Side-chain substitutions in an antibody Fv directed at a helix-turn-helix protein

The target was a helix-turn-helix protein from Hyphomicrobiales, with the sequence: MTPDQFASATLELQERGIIISGHGWRSDLAGKMGWSLQTVKNFEKGGTSRVETDYAIAALLSGVPPYPHQ

The starting Fv, numbered sequentially along each chain (H: heavy, L: light; target residues unprefixed), was: VH: EVQLVQSGAEVKKPGSSVKVSCKASGYSFSNSSMSWVRQAPGQGLEWMGEILFTFNILYYAQKFQGRVTITADESTSTAYMELSSLRSEDTAVYYCARMIYSPEISSAYWGQGTLVTVSS VL: NFMLTQPHSVSESPGKTVTISCTRSSGSISNAWVQWYQQRPGSAPTTVIYRNDDRPSGVPDRFSGSIDSSSNSASLTISGLKTEDEADYYCQSFDSSVRQGVFGGGTKLTVL

Predicted starting complex, target first:
């Protein structure tokens, strides 16, 4: 995803309440994805490049849960 | 500048289907979404479903699950909503709308509405 | 699943202030952003508030939105009422548990 596409996806997640709407959304997204906060900030600047990252965002938007670990 | 233009009014018999089109001009479908909302005569707004174009993700209201199909054609910038097994209660104005605000699209836009009348 | 409850009607005189409430039945009002739509008779709706309290370009600053966690509600406040504000008003939010949009029942504003 481009930076603009990533920004749009994060707004979709917030709009739907899948992640915290407004303040704290970056930390909540990072927690849900198993990413660092810096990873989210890097995606805001440079977009996403890996297919796996795009699939993970699509899964979160679709309500598909991650593999249940302990 | 951004316009959502819907197909014309339709009169349908119970048990049939209707397919309403919504042609967008002045913005790209990529990085956006389209919602479908209906309003029965004298009633409030009712959310039916949405398509998120980037991932082709579909959301449907539980009330309409199994009767509503939302599709899009990016090459013509046209979204479609099909409602099957029509009943008299499905008589309503059907709207397409972009409900997610973004700076590139200075406001949310609603189509003009499409009246669908279901009568025996 | 939750509902958004609005008063059926409100009325107030020109120049005055009115507040339209939107109460969420279960889960927190803060779980998702609240939008407000204005619909004049015979017209499609238009957005007057998005993301709880933001105004689209062209919407007057006399329209404002707020959230109250203690009453689990959102509010649309219209100050300096004009006769052109006479319309139906709908709040809207999203239910993330079932991934659906939810509208309030609507409020008819009369400006007397």
């Amino acid at each position: 995803m481009t930076p603009d596409q990533f920004a749009s996806a994060t707004l979709e997640l917030q709009e739907r309440g899948i992640i915290i709407s407004g303040h704290g959304w970056r930390s909540d997204l990072a927690g849900k994805m198993g990413w660092s906060l810096q990873t989210v900030k890097n995606f805001e600047k440079g977009g996403t490049s890996r297919v796996e990252t795009d699939y993970a965002i699509a899964a979160l938007l679709s309500g598909v849960p991650p593999y249940p670990h302990q | 500048e951004v316009q959502l233009v819907q197909s014309g009014a339709e009169v349908k018999k119970p048990g049939s289907s209707v397919k309403v089109s919504c042609k967008a001009s002045g913005y790209s479908f990529s990085n956006s979404s389209m919602s479908w909302v209906r309003q029965a005569p004298g009633q409030g707004l009712e959310w039916m479903g949405e398509i998120l174009f980037t991932f082709n993700i579909l959301y449907y209201a539980q009330k309409f699950q199994g009767r509503v199909t939302i599709t899009a054609d990016e090459s013509t910038s046209t979204a479609y909503m099909e409602l099957s097994s029509l009943r008299s209660e499905d008589t309503a104005v059907y709207y397409c709308a972009r409900m997610i605000y973004s700076p590139e699209i200075s406001s949310a836009y609603w189509g003009q509405g499409t009246l669908v009348t279901v009568s025996s | 699943n939750f509902m958004l409850t609005q008063p059926h009607s409100v009325s107030e005189s020109p120049g005055k202030t009115v507040t339209i409430s939107c109460t969420r039945s279960s889960g927190s009002i803060s779980n998702a952003w609240v939008q407000w739509y204005q619909q004049r008779p015979g017209s499609a709706p238009t957005t007057v508030i998005y993301r709880n309290d933001d105004r689209p370009s062209g919407v007057p600053d006399r329209f404002s939105g707020s959230i109250d966690s203690s009453s689990n509600s959102a509010s649309l406040t219209i100050s300096g009422l004009k006769t052109e504000d006479e319309a139906d008003y709908y709040c809207q939010s999203f239910d993330s548990s079932v991934r659906q949009g939810v509208f309030g029942g609507g409020t008819k504003l009369t400006v007397l």

All structures and binding outcomes described here came from prediction, and none was measured.

The first variant, H:I57->P, was predicted to be a severe regression from the starting design. In CDR-H2, H:I57 had rested against A58 and L61 on a target helix, whereas with proline the Fv could not be placed reliably. Proline restricts the backbone and lacks an amide hydrogen, so it may have distorted the loop. The starting design remained the incumbent.

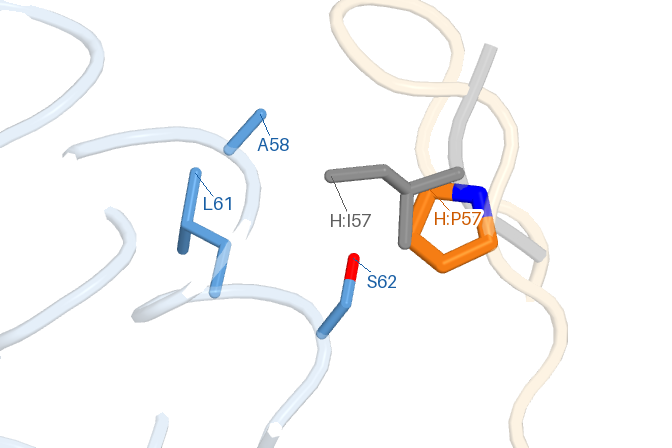
H:I57->P beside A58, L61 and S62, with the old side chain gray, the new one orange and target residues blue. Here and below, any dashes link polar atoms that lie close in one sampled model; the text follows the consensus of the predictions, so the two can differ.

Following H:Y59->K, the modelled complex was far less stable. This CDR-H2 tyrosine had lain against R16 and hydrogen-bonded to the backbone of L61, and no dependable binding geometry emerged without it. Lysine probably forfeited both interactions while bringing a positive charge close to the arginine.

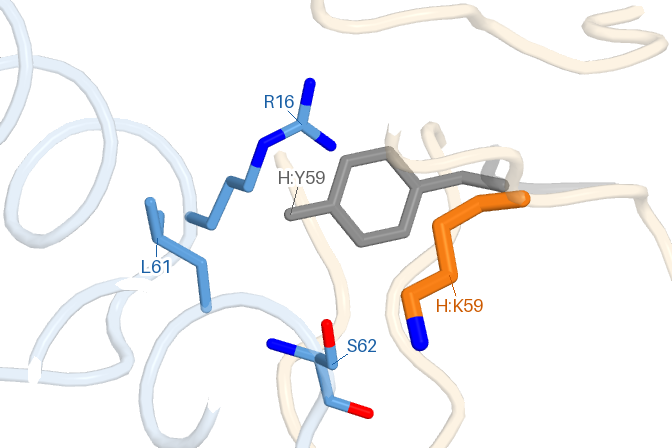
H:Y59->K laid onto the earlier design's pose, with R16, L61 and S62.

Under L:F94->Q, interaction with the target was predicted to be strongly disfavoured. The CDR-L3 phenylalanine had also contacted R16, and again the variant had no trustworthy pose. An aromatic ring offers arginine a broad, flat surface, which a flexible amide may have been unable to replace.

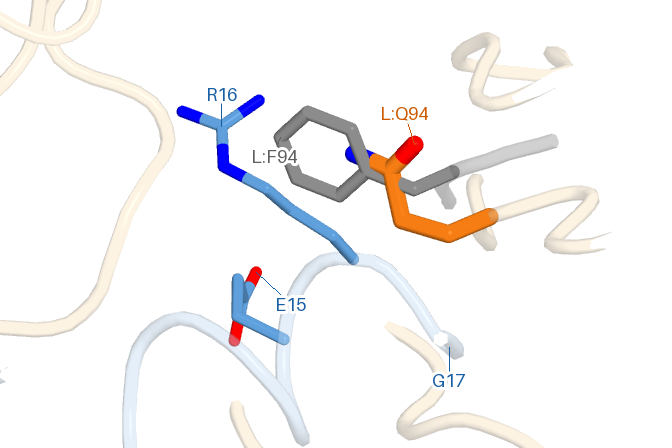
L:F94->Q beside E15, R16 and G17.

For H:M99->K + L:S96->N, binding was expected to rise. In CDR-H3, methionine had only grazed E15, while lysine lay against it and formed a salt bridge. In CDR-L3, serine had been in marginal contact with R16, G17 and I18, while asparagine settled against I18. Elsewhere, H:Y101 gained hydrogen bonds to S8 and R16, although H:I100 left E15 and L:R99 lost its bond to the S62 backbone. Charge pairing was a plausible source of the gain, but neither swap was tested alone. Both were carried forward in the new incumbent.

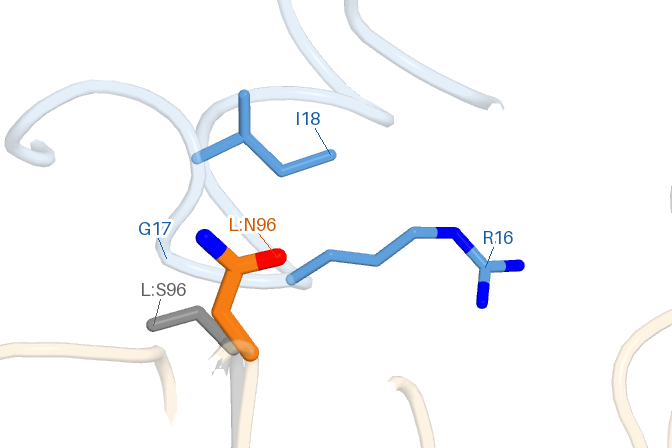
L:S96->N beside R16, G17 and I18.

The H:I57->M variant was a worse predicted binder than the incumbent. Isoleucine at this stage touched only L61, whereas methionine also reached A58 and S62, and the bond from H:Y101 to R16 disappeared. Wider contact thus brought no benefit, perhaps because the site suited a compact, branched side chain better than a long, flexible one.

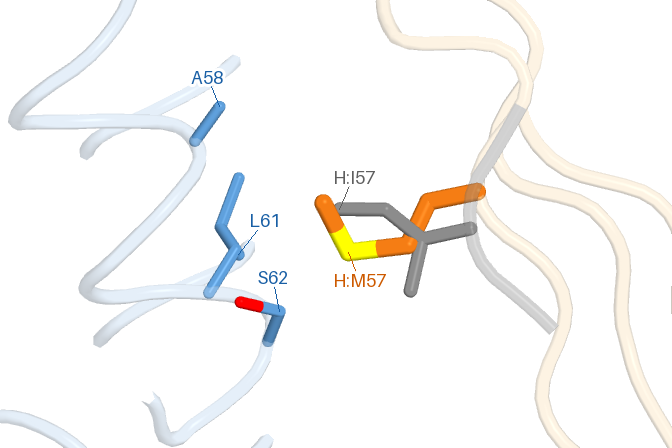
H:I57->M beside A58, L61 and S62.

H:Y101->F + L:F94->Q was computed to be a large regression. Phenylalanine in CDR-H3 kept the backbone bond to S8 and the packing with S8, L11 and E12, and added E15, but had no hydroxyl to bond with R16. L:Q94 still touched R16. Because the light-chain swap had already been damaging alone, it was the likelier cause, although the effect of H:F101 could not be separated.

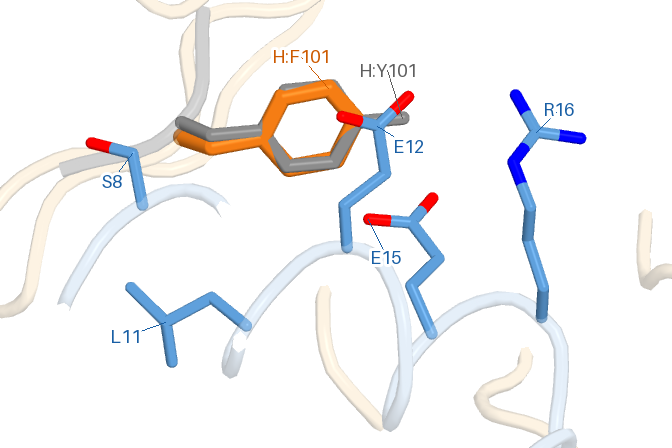
H:Y101->F among S8, L11, E12, E15 and R16.

Following H:F55->Y, the modelled complex was about equally stable. Either ring at this CDR-H2 position covered the target's hydrophobic I57, A58 and L61. The added hydroxyl appeared to be tolerated without contributing, and phenylalanine was retained.

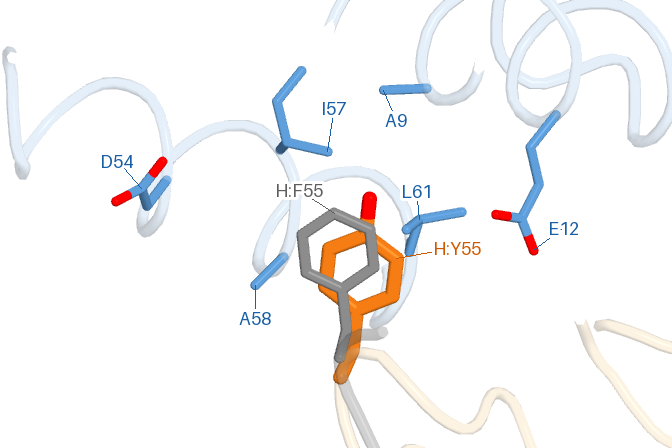
H:F55->Y with target residues including I57, A58 and L61.

Under H:K99->R, the predicted interaction was essentially unaffected. Arginine preserved the salt bridge to E15, though not the close packing of lysine. This suggested that the positive charge mattered more than the shape of the group carrying it. Lysine stayed in the incumbent.

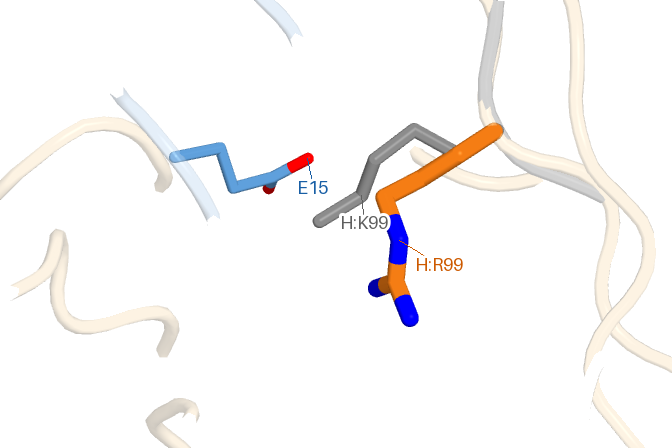
H:K99->R beside E15.

For L:N31->D + L:R99->S, binding was expected to hold. Position L:31 in CDR-L1 only skimmed G17 with either residue, while in CDR-L3 the arginine's contact with S62 gave way to a glancing approach of serine to R16. Around E12, a salt bridge from H:K99 and a hydrogen bond from H:Y101 appeared, but the like-charged H:E50 also drew close, and H:Y101 lost its backbone bond to S8. These changes may have offset one another, and neither swap was kept.

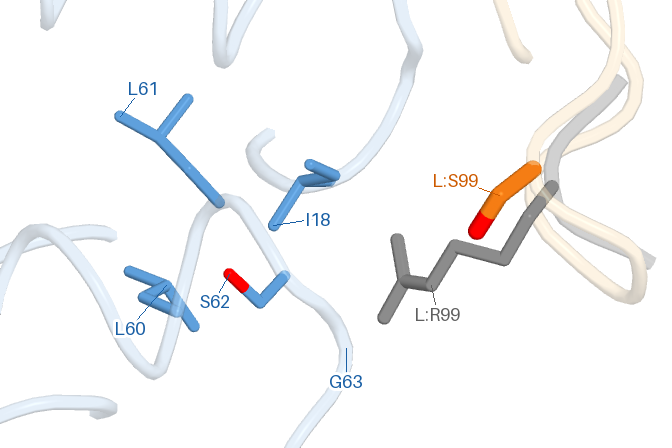
L:R99->S with I18, L61, S62 and G63.

The H:I57->F variant was predicted to bind less well than the incumbent. Like methionine, phenylalanine extended the contact from L61 to A58 and S62, and H:Y101 again lost its bond to R16, although L:Q35 gained one to E15. Taken with the proline and methionine results, this implied that the shape and backbone preference of isoleucine counted for more than hydrophobic bulk.

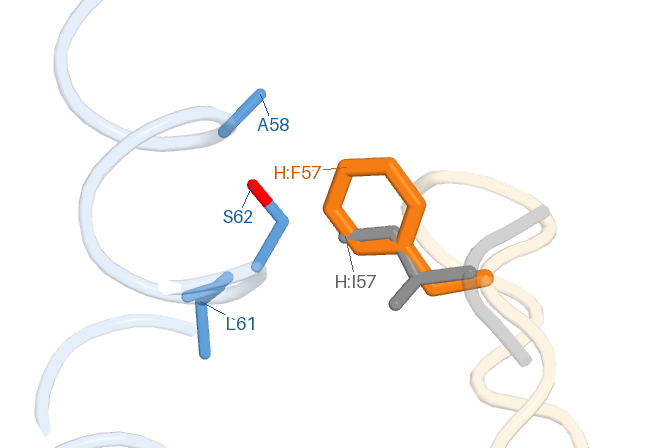
H:I57->F beside A58, L61 and S62.

H:Y101->N was a predicted improvement on the incumbent. Tyrosine had spread across S8, L11 and E12 and bonded to R16. Asparagine kept the backbone bond to S8 and the contact with L11, but directed its side-chain hydrogen bond to E15. Nearby, H:P103 came against A7, and in the light chain L:R99 regained the S62 backbone. A small hydrogen-bond donor may have let CDR-H3 fit this acidic helix face better, and the bond to R16 was evidently dispensable. The swap was carried forward.

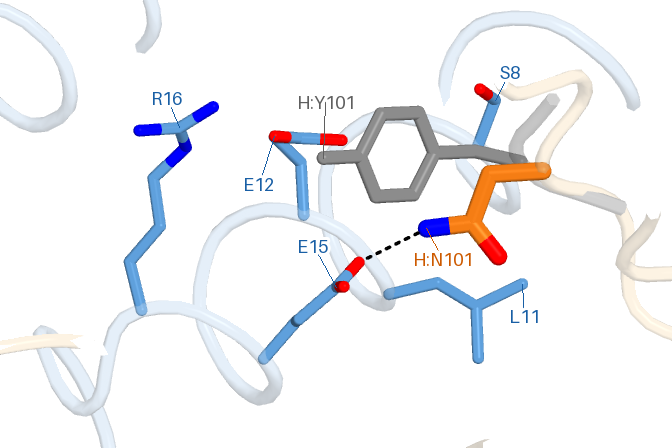
H:Y101->N among S8, L11, E12, E15 and R16.

Following H:S33->Y, the modelled complex was less stable. The CDR-H1 serine had no persistent target contact in the incumbent, whereas tyrosine leaned on E12 and hydrogen-bonded to E15. These added contacts did not explain the decline.

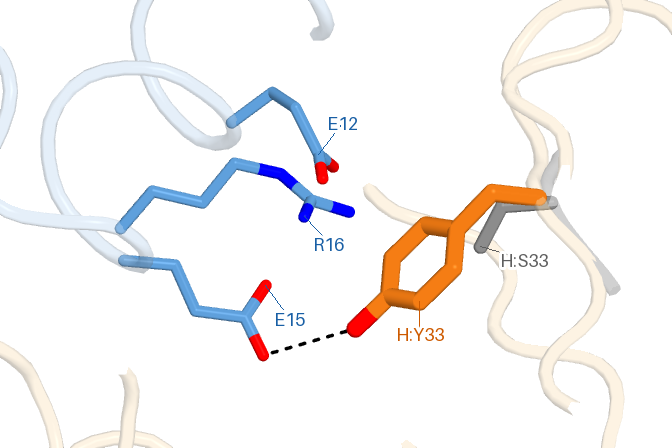
H:S33->Y beside E12, E15 and R16.

Under H:L52->R, the computed interaction was heavily disfavoured. This CDR-H2 leucine had touched both E12 and L61, spanning the target's contacted helices. Arginine formed salt bridges with E12 and E15, but the Fv shifted on the target, and H:E50 lost its salt bridge to R16 and ended up near E15. The new charge pairs apparently could not compensate for the lost nonpolar packing and the displaced interface.

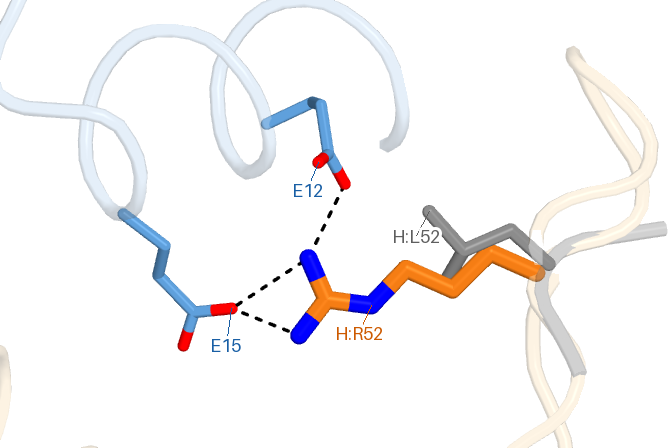
H:L52->R beside E12 and E15, with the old binder laid onto the new pose.

For H:N31->S + L:R99->L, binding was expected to stay about level. In CDR-H1, asparagine had contacted Q5 and S8, while serine scarcely reached S8. Leucine at L:99 replaced a hydrogen bond to the S62 backbone with simple packing against that residue. Both positions seemed tolerant of change, and the incumbent stood.

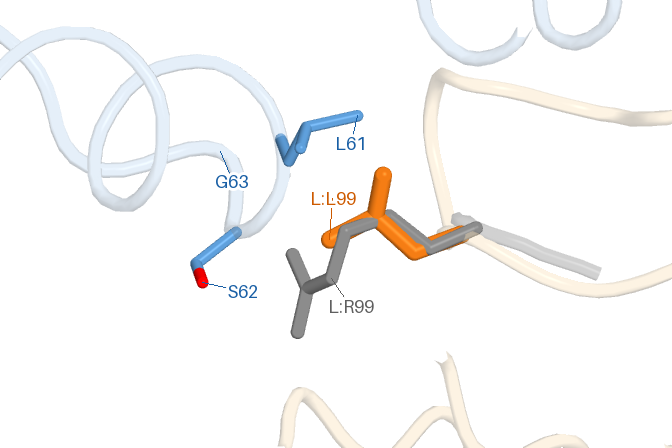
L:R99->L beside L61, S62 and G63.

The H:E50->D variant was a better predicted binder than the incumbent. Aspartate at this CDR-H2 position kept the salt bridge to R16 and now also packed against it, while remaining near the like charge of E12. H:T54 gained contact with Q5, although some packing by H:N31, H:K99 and H:N101 was lost. Since the charge was unchanged, the shorter side chain had probably given R16 a better fit. This variant became the incumbent.

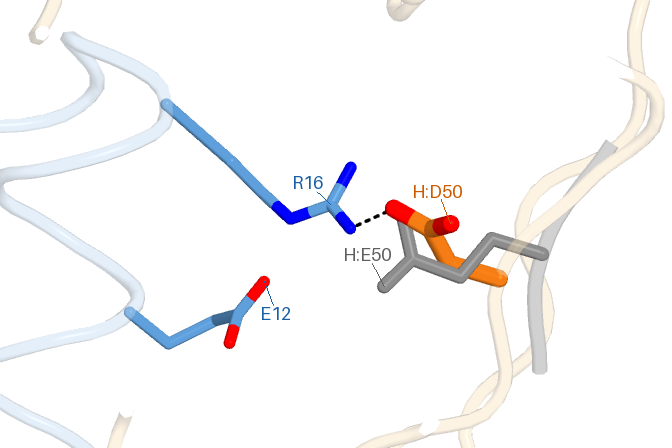
H:E50->D beside E12 and R16.

H:S30->N produced no appreciable change in predicted binding. The CDR-H1 serine had only brushed Q5, and asparagine made no lasting contact, as might be expected at the edge of an interface. The swap was not retained.

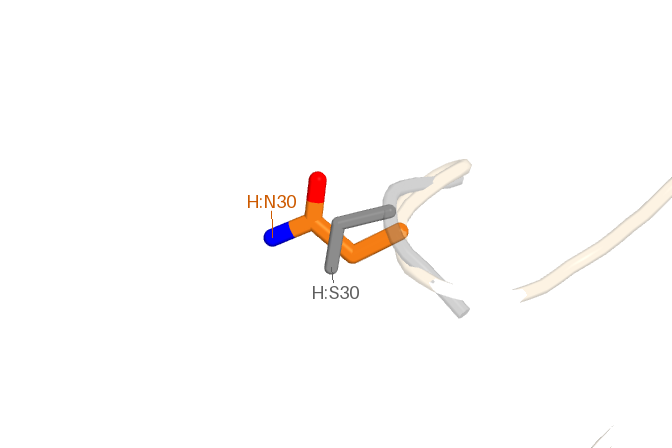
H:S30->N, with no target residue close enough to be drawn.

The best design overall combined H:E50->D + H:M99->K + H:Y101->N + L:S96->N. It had a confidently modelled interface and was predicted to bind far better than the starting Fv. Its sequence was: VH: EVQLVQSGAEVKKPGSSVKVSCKASGYSFSNSSMSWVRQAPGQGLEWMGDILFTFNILYYAQKFQGRVTITADESTSTAYMELSSLRSEDTAVYYCARKINSPEISSAYWGQGTLVTVSS VL: NFMLTQPHSVSESPGKTVTISCTRSSGSISNAWVQWYQQRPGSAPTTVIYRNDDRPSGVPDRFSGSIDSSSNSASLTISGLKTEDEADYYCQSFDNSVRQGVFGGGTKLTVL

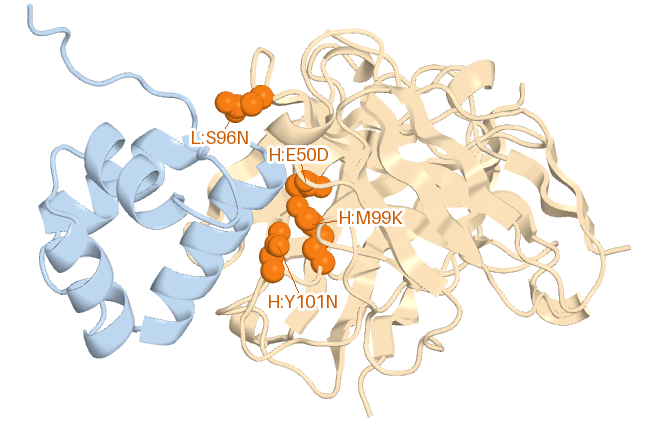
The whole final complex, with the target pale blue, the binder pale orange and the side chains that differ from the start as orange spheres.

Taken together, the predictions favoured a binder that met the target's charged helix with matched polar groups and its neighbouring hydrophobic patch with well-fitted nonpolar ones. The acidic E12 and E15 were best served by a positive residue at H:99, either lysine or arginine, and by small hydrogen-bonding residues, asparagine at H:101 and serine at H:33. R16 favoured a short acid at H:50 and aromatic rings at H:59 and L:94. The patch formed by the target's I57, A58 and L61 suited leucine at H:52, phenylalanine or tyrosine at H:55, and isoleucine at H:57. In the final model L:N96 lay against G17 and I18, and L:W33 covered L11, Q14, E15 and S21, but the former was introduced only in a pair and the latter was never varied.

Positions H:30, H:31, L:31 and L:99 accepted the swaps tried with little predicted effect. The predictions argued against proline or bulkier residues at H:57, a large ring at H:33, arginine at H:52, and flexible polar replacements for the rings beside R16. Added contacts or salt bridges did not by themselves raise predicted binding, and appeared useful only where the surrounding fit was preserved.